# Changes to a minibinder against a Ferrimonas nuclear transport factor 2 family protein

A tyrosine, surrounded by side chains from the binder's second helix, marks this site on a nuclear transport factor 2 family protein from Ferrimonas. The 91-residue starting minibinder also lays its first helix against the target and pairs its second strand with the target's C-terminal segment. All structures and binding effects here are computed, not measured.

Target: MSPTPQVAHVDPAALLLRRFVALYQQLDHGQLHRLGEVYHPQISFIDPLHRVEGLPALTHYFDGLYRRLKQCRVQIHDQLVQGDQAALYWTMEFNHPSLNHGDTVRLEGHSHLKFGALIHYHRDYFDAGQMLYEQLPLLGSVIRRVKLRVAP

Starting binder: SDEETIRNMRDAVRFFLDMFADEHNIKRIDMEVEGEKNDDGDWDFDFDIDIILPRRASGKKWTEEEKQRIKDAFERAFDEYLEDINAYAAR

Predicted starting complex, target first:
Amino acid sequence: MSPTPQVAHVDPAALLLRRFVALYQQLDHGQLHRLGEVYHPQISFIDPLHRVEGLPALTHYFDGLYRRLKQCRVQIHDQLVQGDQAALYWTMEFNHPSLNHGDTVRLEGHSHLKFGALIHYHRDYFDAGQMLYEQLPLLGSVIRRVKLRVAP
Amino acid sequence: SDEETIRNMRDAVRFFLDMFADEHNIKRIDMEVEGEKNDDGDWDFDFDIDIILPRRASGKKWTEEEKQRIKDAFERAFDEYLEDINAYAAR
């Protein structure tokens, strides 16, 4: 009987966030089936590039992103947790053939998470302009020409 | 160098093309790009872009209306992307 402590106290939020961090440190193209371990089926995901609703759409979005990454390392170095929300601060290093001539890109950012048993809101903040546009020139007021065809 | 500038633009547009293709379930998008610096010191680029649609599982051909909708969506998204490039470069 029982005043016996049932189980060592487990903070469900801390456990979820540890799973999230562990998943992201191992995430690659072959591990996308695991997104449902931490994300609610109706996850709302936002980053500077795209807005995505639902786990199938998020998986599709990540499939496109991770398909071209050669190496990807995420280091989460700070987190702030209050109630059912968290902020995680990270550095990501990766190689992408279309960025930085294929050389390593270092990206700093943070994620705002809202959760219950699973994460239902995730927004990433990072400097997309620095990542995408830093080495590009000013374009003339008129791009001379875009010849566009759709086939077959 | 001028060659490096054209390469940087090709890469930035390739990144955009791959994302657009994924979002719209396009088989691939081929691109040729040429560029030159104009009298104002800005850059003018010419893009030759081919959107290659996948074969449908049904066997049905893509209608011209469907192709036009994809073309229109591409033109809007690409124009916005080029505007973002300039907004960043002007900072």
């Amino acid at each position: 009987m029982s005043p016996t402590p049932q189980v060592a106290h487990v903070d469900p939020a801390a456990l979820l966030l540890r799973r999230f961090v562990a998943l992201y440190q191992q995430l690659d193209h072959g591990q996308l089936h695991r997104l449902g371990e931490v994300y609610h089926p109706q996850i709302s995901f936002i980053d500077p590039l795209h807005r995505v609703e639902g786990l199938p759409a998020l998986t599709h979005y990540f499939d496109g992103l991770y398909r071209r990454l050669k190496q990807c390392r995420v280091q989460i170095h700070d987190q702030l947790v209050q109630g059912d929300q968290a902020a995680l601060y990270w550095t990501m290093e990766f190689n992408h053939p279309s960025l930085n001539h294929g050389d390593t890109v270092r990206l700093e950012g943070h994620s705002h998470l809202k959760f219950g048993a699973l994460i239902h809101y995730h927004r990433d903040y990072f400097d997309a302009g620095q990542m995408l546009y830093e080495q590009l020139p000013l374009l003339g007021s008129v791009i001379r020409r875009v010849k566009l065809r759709v086939a077959p | 160098s001028d060659e490096e500038t054209i390469r940087n633009m090709r890469d930035a547009v390739r990144f955009f093309l791959d994302m657009f293709a994924d979002e719209h379930n396009i088989k691939r998008i081929d691109m040729e790009v040429e560029g030159e610096k104009n009298d104002d010191g800005d850059w003018d680029f010419d893009f030759d872009i081919d959107i290659i649609l996948p074969r449908r599982a049904s066997g049905k051909k893509w209608t011209e209306e469907e192709k036009q909708r994809i073309k229109d969506a591409f033109e809007r998204a690409f124009d916005e992307y080029l505007e973002d490039i300039n907004a960043y470069a002007a900072r």

Each variant is made from, and compared with, the best design so far, called the template.

1. F47V/D48S/Y88E. On the binder's strand, Phe47 touches target Ile143 and Asp48 grazes Lys147; binder Tyr88 covers target Gly129, Gln130, Tyr133 and Glu134. Computed binding goes down sharply, and the model cannot place the binder reliably. Losing two aromatic rings probably removes too much packing.

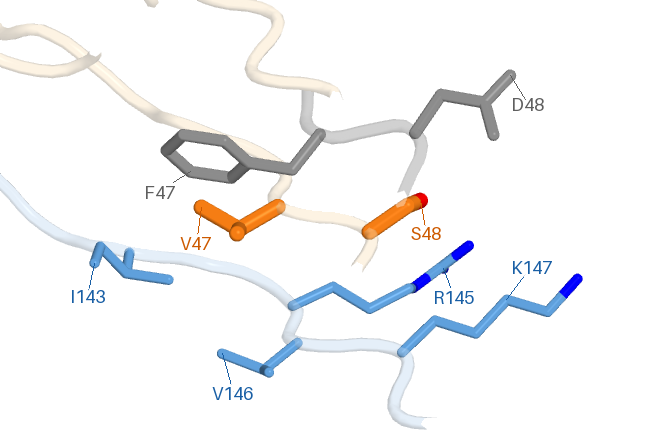
F47V/D48S near target Ile143, Arg145 and Lys147, with old side chains gray, new ones orange and target residues blue. Dashes in these pictures mark polar contacts in a single prediction; a bond that most other predictions lack is treated as absent in the text.

2. A12V/D44E. Binder Ala12, in the first helix, hardly reaches target Leu132 and Leu136, while strand residue Asp44 meets target Arg144. The calculation favors this variant, which becomes the template. Val12 contacts target Tyr133, Gln135 and Leu136, Glu44 meets target Ile143, and binder Trp43 gains a backbone hydrogen bond to target Ser141. Valine may fill space that alanine leaves empty.

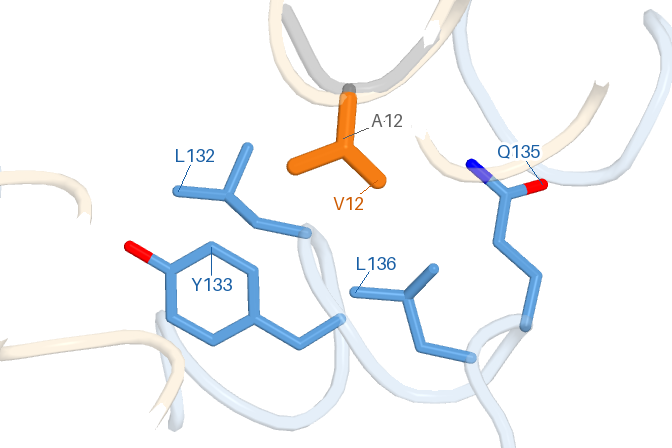
A12V among target Leu132, Tyr133, Gln135 and Leu136.

3. D11S/F15V/D84M/Y88K. Binder Asp11 touches target Ser98, and Phe15 nestles among target Leu49, His96, Ser98, Leu99 and Leu132. Binder Asp84 and Tyr88 both meet target Tyr133. The variant scores far below the template, with no dependable complex. Valine plausibly underfills the pocket, and lysine lacks tyrosine's flat face.

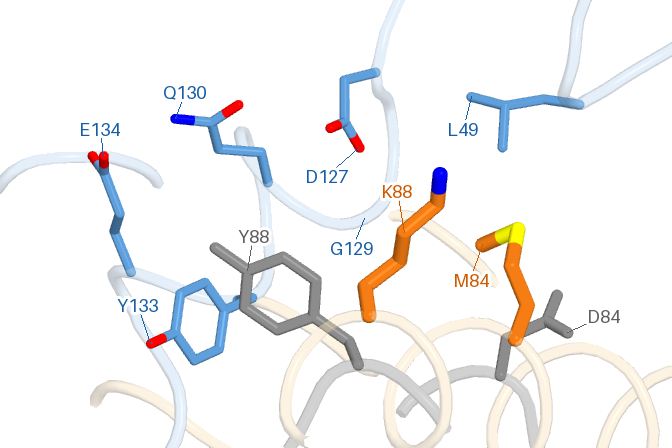
D84M/Y88K with target Gly129, Gln130, Tyr133 and Glu134.

4. F15Y/E23R/I51R. Binder Phe15 occupies that same pocket, Glu23 hydrogen-bonds to target His50, and Ile51 rests against target Leu148 and Val150. By the model, binding is much less likely, and the arrangement is uncertain. Putting a hydroxyl and a charge into largely nonpolar surroundings could be responsible.

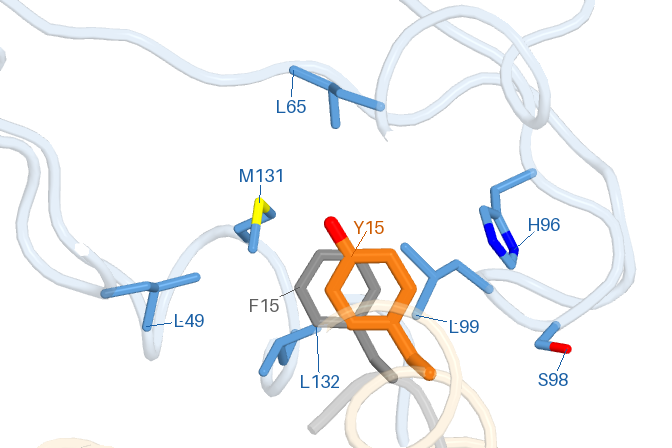
F15Y amid target Leu49, His96, Leu99 and Leu132.

5. M19L/D22Y/D48E/L53F. Binder Met19 touches target Leu49, His50, Tyr61 and Leu65, and Asp22 forms salt bridges with target Arg67 and Arg68. Binder Asp48 pairs with target Arg149, and Leu53 meets target Val150 and Ala151. These changes are expected to reduce affinity greatly. Tyr22 gains packing and a hydrogen bond to target Asp63, but the salt bridges from binder positions 22 and 48 vanish, and Leu19 loses target Leu49. The lost charge pairs may outweigh the gains.

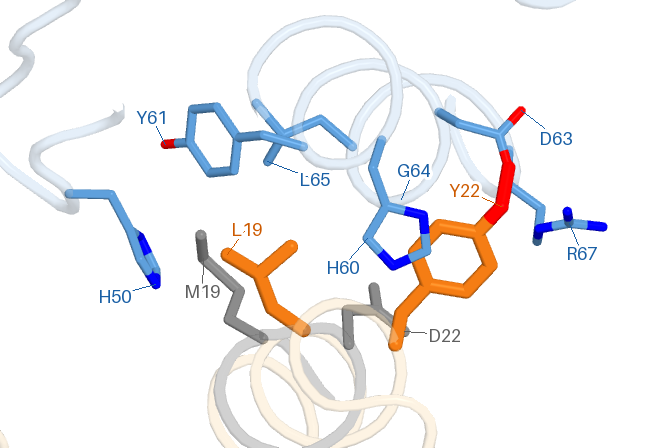
M19L/D22Y beside target His60, Asp63, Leu65 and Arg67.

6. K71R/E75L/L82M. Along the binder's second helix, Lys71 touches target Leu148 and Val150, Glu75 touches Leu148, and Leu82 meets target Arg144. Computed binding goes up, and all three changes are carried forward. The new side chains keep the same partners. Leucine likely suits nonpolar Leu148 better than glutamate does, though its contribution is not isolated.

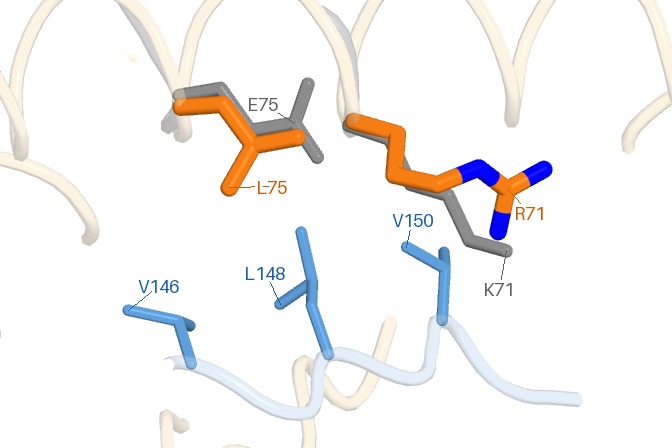
K71R/E75L facing target Val146, Leu148 and Val150.

7. E23L/F74L/Y81F/D84T. Binder Glu23 contacts target His50, Phe74 contacts target Leu148, and Tyr81 and Asp84 flank target Tyr133. The calculation strongly disfavors the combination. Leu23 additionally reaches target Val52 and Tyr61, but binder Phe15 loses target Leu49 and Ser98, and Val12 loses target Leu136. The first helix appears less well seated.

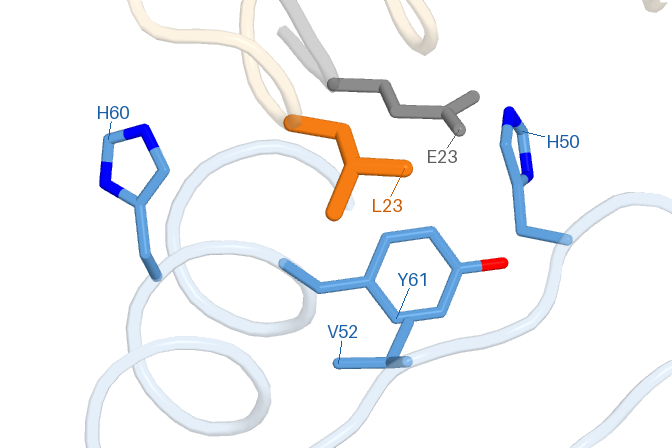
E23L near target His50, Val52 and Tyr61.

8. R14M/E34K/D46E/I52V. Binder Asp46 forms a salt bridge with target Arg145; the other three residues have little or no target contact. This variant scores below the template. Glu46 adds a bridge to target Lys147, yet binder Tyr81 and Asp84 lose target Tyr133, and binder Glu83 loses its bridge to target Arg144. Those distant losses may explain the drop.

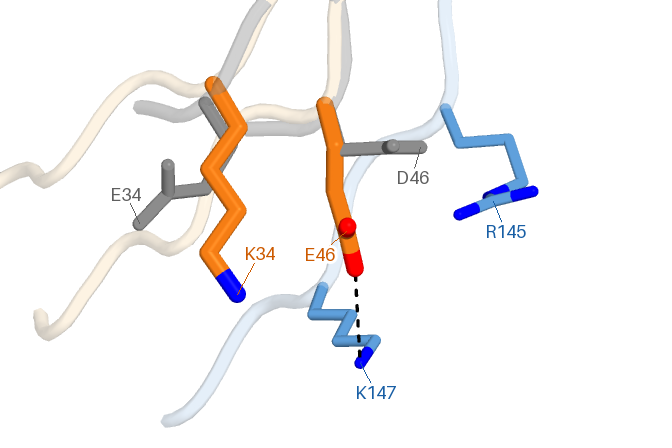
E34K/D46E with target Arg145 and Lys147.

9. D18M/I51F/D79P. Binder Asp18 and Asp79 pair with target Arg68 and Arg144, respectively, and Ile51 lies against target Leu148 and Val150. Computed binding falls steeply, and no reliable placement emerges. Two acidic partners are removed, proline may disrupt the helix, and phenylalanine may crowd the strand.

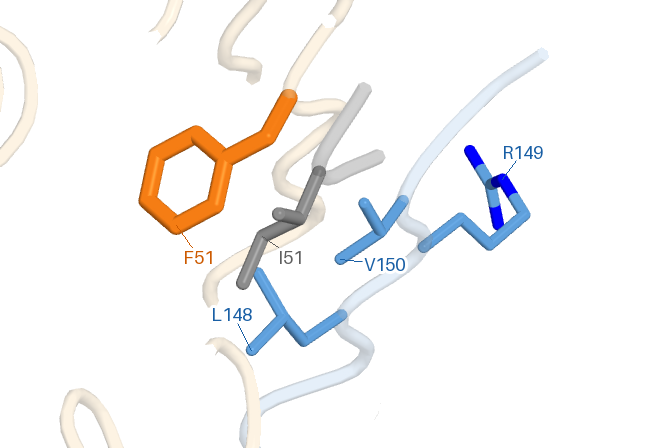
I51F beside target Leu148, Arg149 and Val150.

10. E44D/K67M. Binder Glu44 touches target Ile143, while binder Lys67 touches target Val150 and hydrogen-bonds to the backbone of Pro152. Computed binding is about unchanged, so the template stays. Asp44 only brushes Ile143, and Met67 keeps the packing without the hydrogen bond, suggesting that neither lost interaction is essential.

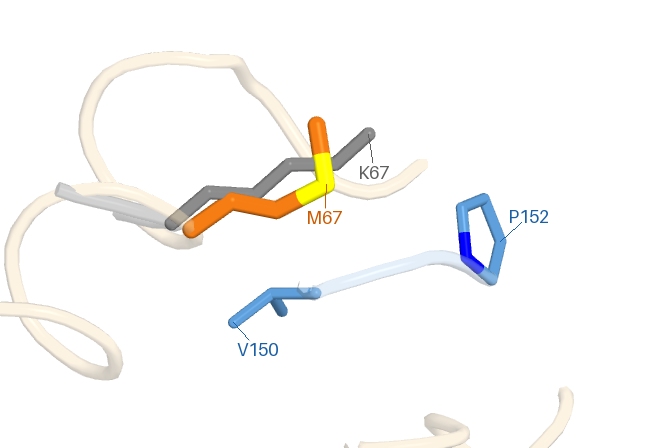
K67M near target Val150 and Pro152.

11. N8A/E44D/M82F/Y88F. Binder Asn8 hydrogen-bonds to target His101 and Gln135. Binder Glu44, Met82 and Tyr88 meet target Ile143, Arg144 and the Tyr133 patch, respectively. The set is expected to enhance affinity and becomes the template. Ala8 touches target Leu136, Phe82 spans target Val142 and Arg144, and Phe88 adds target Gln130. Binder Asp84 now hydrogen-bonds to Tyr133, and binder Arg91 pairs with target Asp127. Better nonpolar packing is a plausible shared cause.

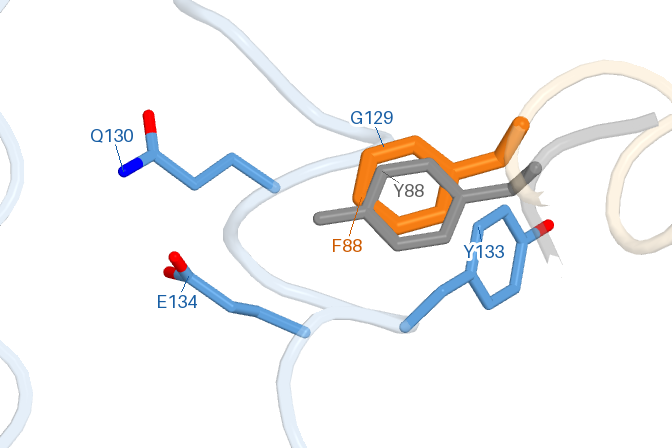
Y88F against target Gly129, Gln130, Tyr133 and Glu134.

12. M19Q/E23M. In the binder's first helix, Met19 touches target Leu49 and Glu23 touches target His50. The pair scores far below the template. Gln19 adds target Leu65 and Met23 adds target Tyr61, but the binder shifts, and its Val12 leaves target Tyr133, Gln135 and Leu136. That displacement probably costs more than the new contacts return.

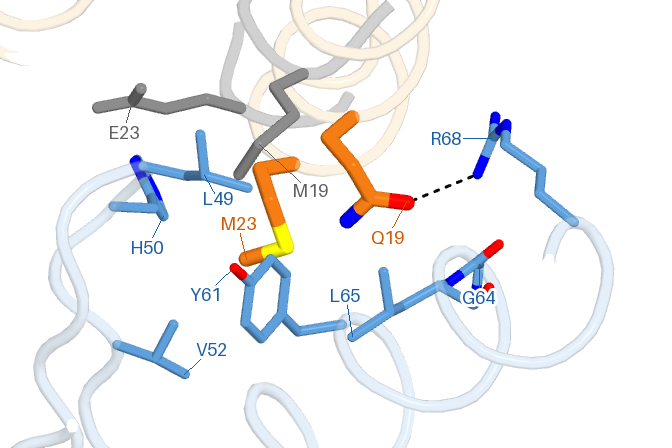
M19Q/E23M with target Leu49, His50, Tyr61 and Leu65.

13. E23M/K67M/F88Y. Binder Glu23 meets target His50, Lys67 meets target Val150 and Pro152, and Phe88 covers the target's Tyr133 patch. The model makes this variant less likely to bind. Packing partners persist, but the hydrogen bond to Pro152 and binder Arg91's bridge to target Asp127 disappear. No single change can be blamed.

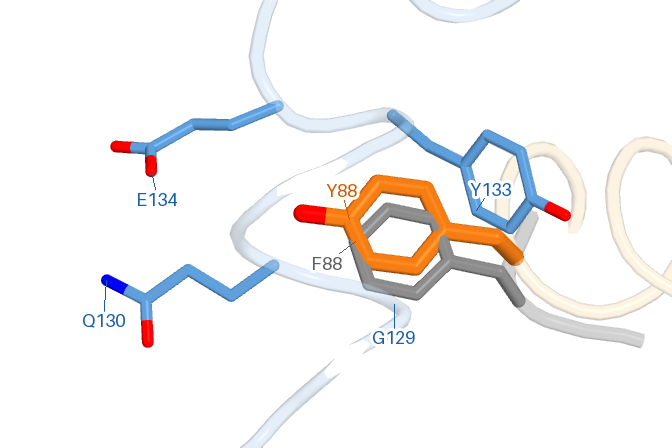
F88Y beside target Gly129, Gln130, Tyr133 and Glu134.

14. A8N/D42G/F82L/F88Y. Binder Ala8 touches target Leu136, Asp42 bonds to target Ser141, Phe82 spans target Val142 and Arg144, and Phe88 covers target Tyr133. Computed binding goes down. Asn8 recovers its hydrogen bonds, but Gly42 makes scant contact, Leu82 misses Val142, and Tyr88 loses target Glu134. The restored bonds apparently cannot offset the thinner packing.

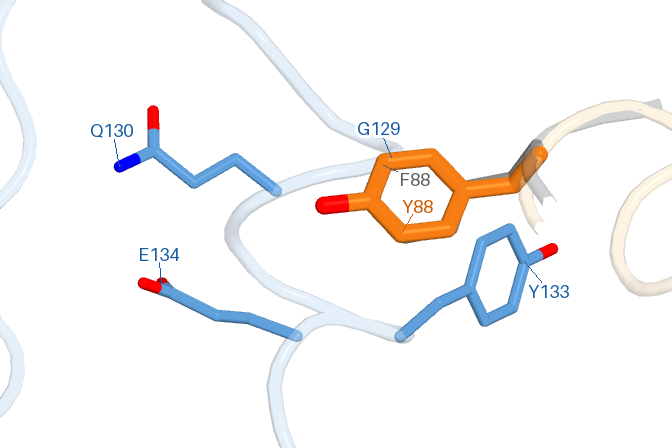
F88Y with target Tyr133 and nearby Gly129, Gln130 and Glu134.

15. E23M/F88Y. Binder Glu23 lies against target His50, and Phe88 against the target's Tyr133 patch. The calculation disfavors the pair. Met23 adds target Tyr61, while Tyr88 loses target Gln130 and binder Asp84 loses its hydrogen bond to Tyr133. A poorer fit at that patch may contribute.

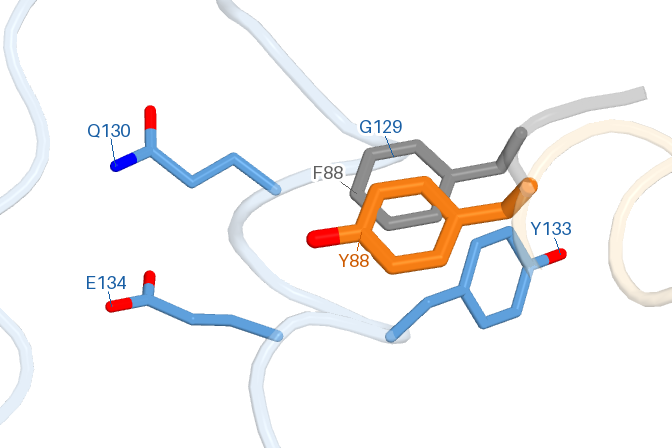
F88Y facing target Gly129, Gln130, Tyr133 and Glu134.

16. E23M/K67M/Y81L. Binder Glu23, Lys67 and Tyr81 touch target His50, Val150 and Tyr133, respectively. Expected affinity is greatly reduced. Each replacement keeps that partner, but binder Phe15 loses target Leu49 and Ser98, and Asp84 no longer hydrogen-bonds to Tyr133. Variant 7 also changes positions 23 and 81 and similarly loosens Phe15, so either position may help seat the first helix.

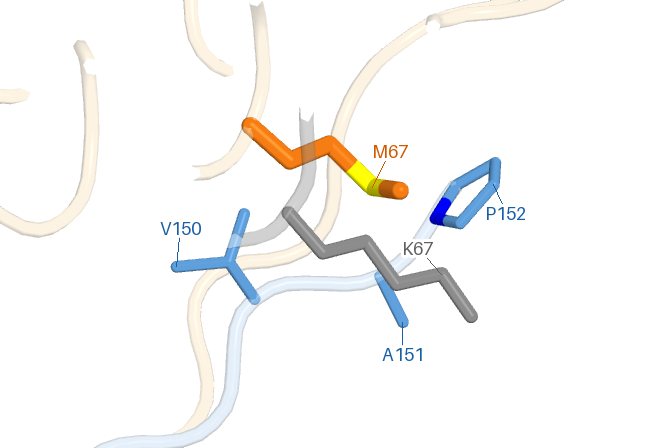
K67M alongside target Val150, Ala151 and Pro152.

17. D22N/D50N/F88I. Binder Asp22 pairs with target Arg67 and Arg68, Asp50 pairs with target Arg149, and Phe88 covers target Tyr133. Binding becomes far less likely by the model, which finds no trustworthy arrangement. Neutral amides cannot form salt bridges, and branched isoleucine probably replaces a flat ring poorly.

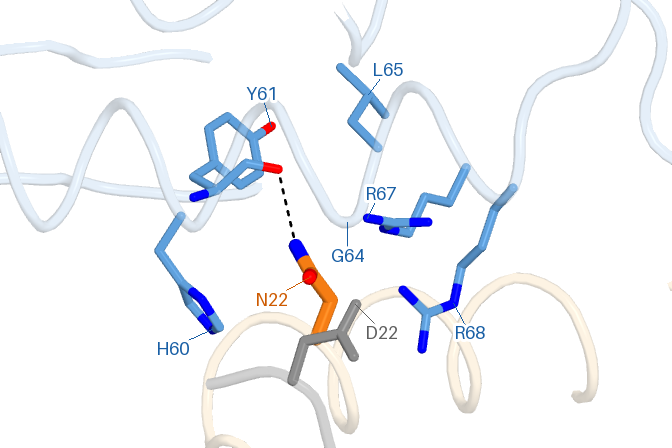
D22N near target His60, Arg67 and Arg68.

18. D2T/F88Y. Binder Asp2 has no lasting target contact, whereas Phe88 touches target Gly129, Gln130, Tyr133 and Glu134. The variant scores below the template. Tyr88 retains these partners, so local contacts do not explain the result, although binder Asp42 and Trp43 slip from target Ser141 to Gly140. Every variant carrying F88Y is disfavored, suggesting a cost for the hydroxyl.

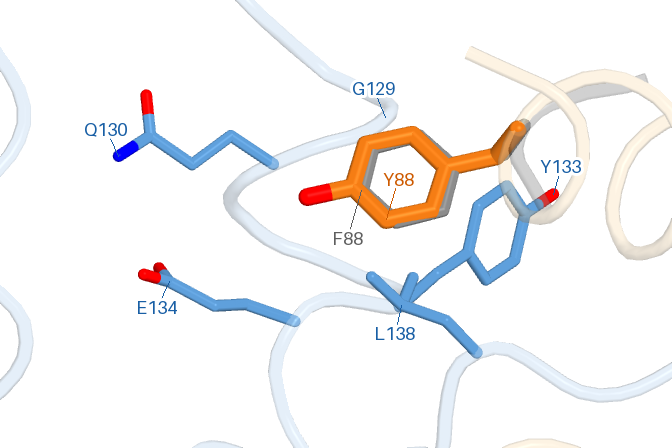
F88Y with target Gln130, Tyr133, Glu134 and Leu138.

The best design is variant 11, which scores far above the start and carries N8A/A12V/K71R/E75L/L82F/Y88F. Position 44 is back to aspartate.

Final binder: SDEETIRAMRDVVRFFLDMFADEHNIKRIDMEVEGEKNDDGDWDFDFDIDIILPRRASGKKWTEEEKQRIRDAFLRAFDEYFEDINAFAAR

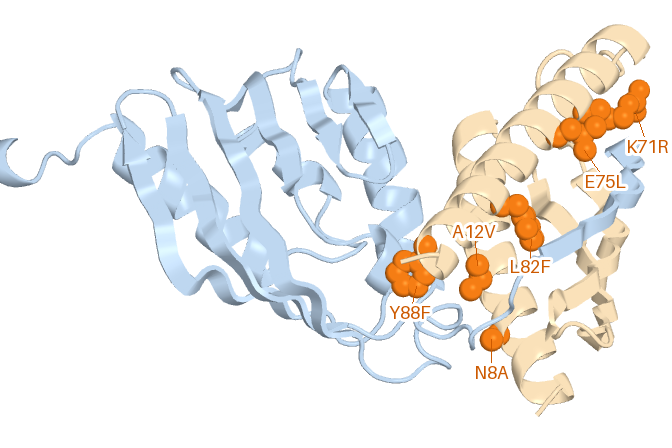
The final complex, with the target pale blue, the binder pale orange and side chains that differ from the start as orange spheres.

The predictions favor a binder whose residues 43 to 53 pair backbone to backbone with target Ser141 to Ala151. Nonpolar binder residues Ile51, Phe74 and Leu75 surround target Leu148, and Phe82 covers target Val142 and Arg144. On the binder's first helix, the preferred set is alanine at 8, valine at 12, phenylalanine at 15 and methionine at 19. Around target Tyr133, it is binder Tyr81, Asp84 and Phe88. Acidic side chains at binder positions 18, 22, 46, 50 and 79 complement the target's arginines.

Because every variant combines changes, individual preferences remain inferences. The calculations argue against neutralizing those acids, shrinking interface aromatics, adding a hydroxyl at 15 or 88, putting charge or bulk at 51, placing proline in the second helix, or replacing binder Glu23.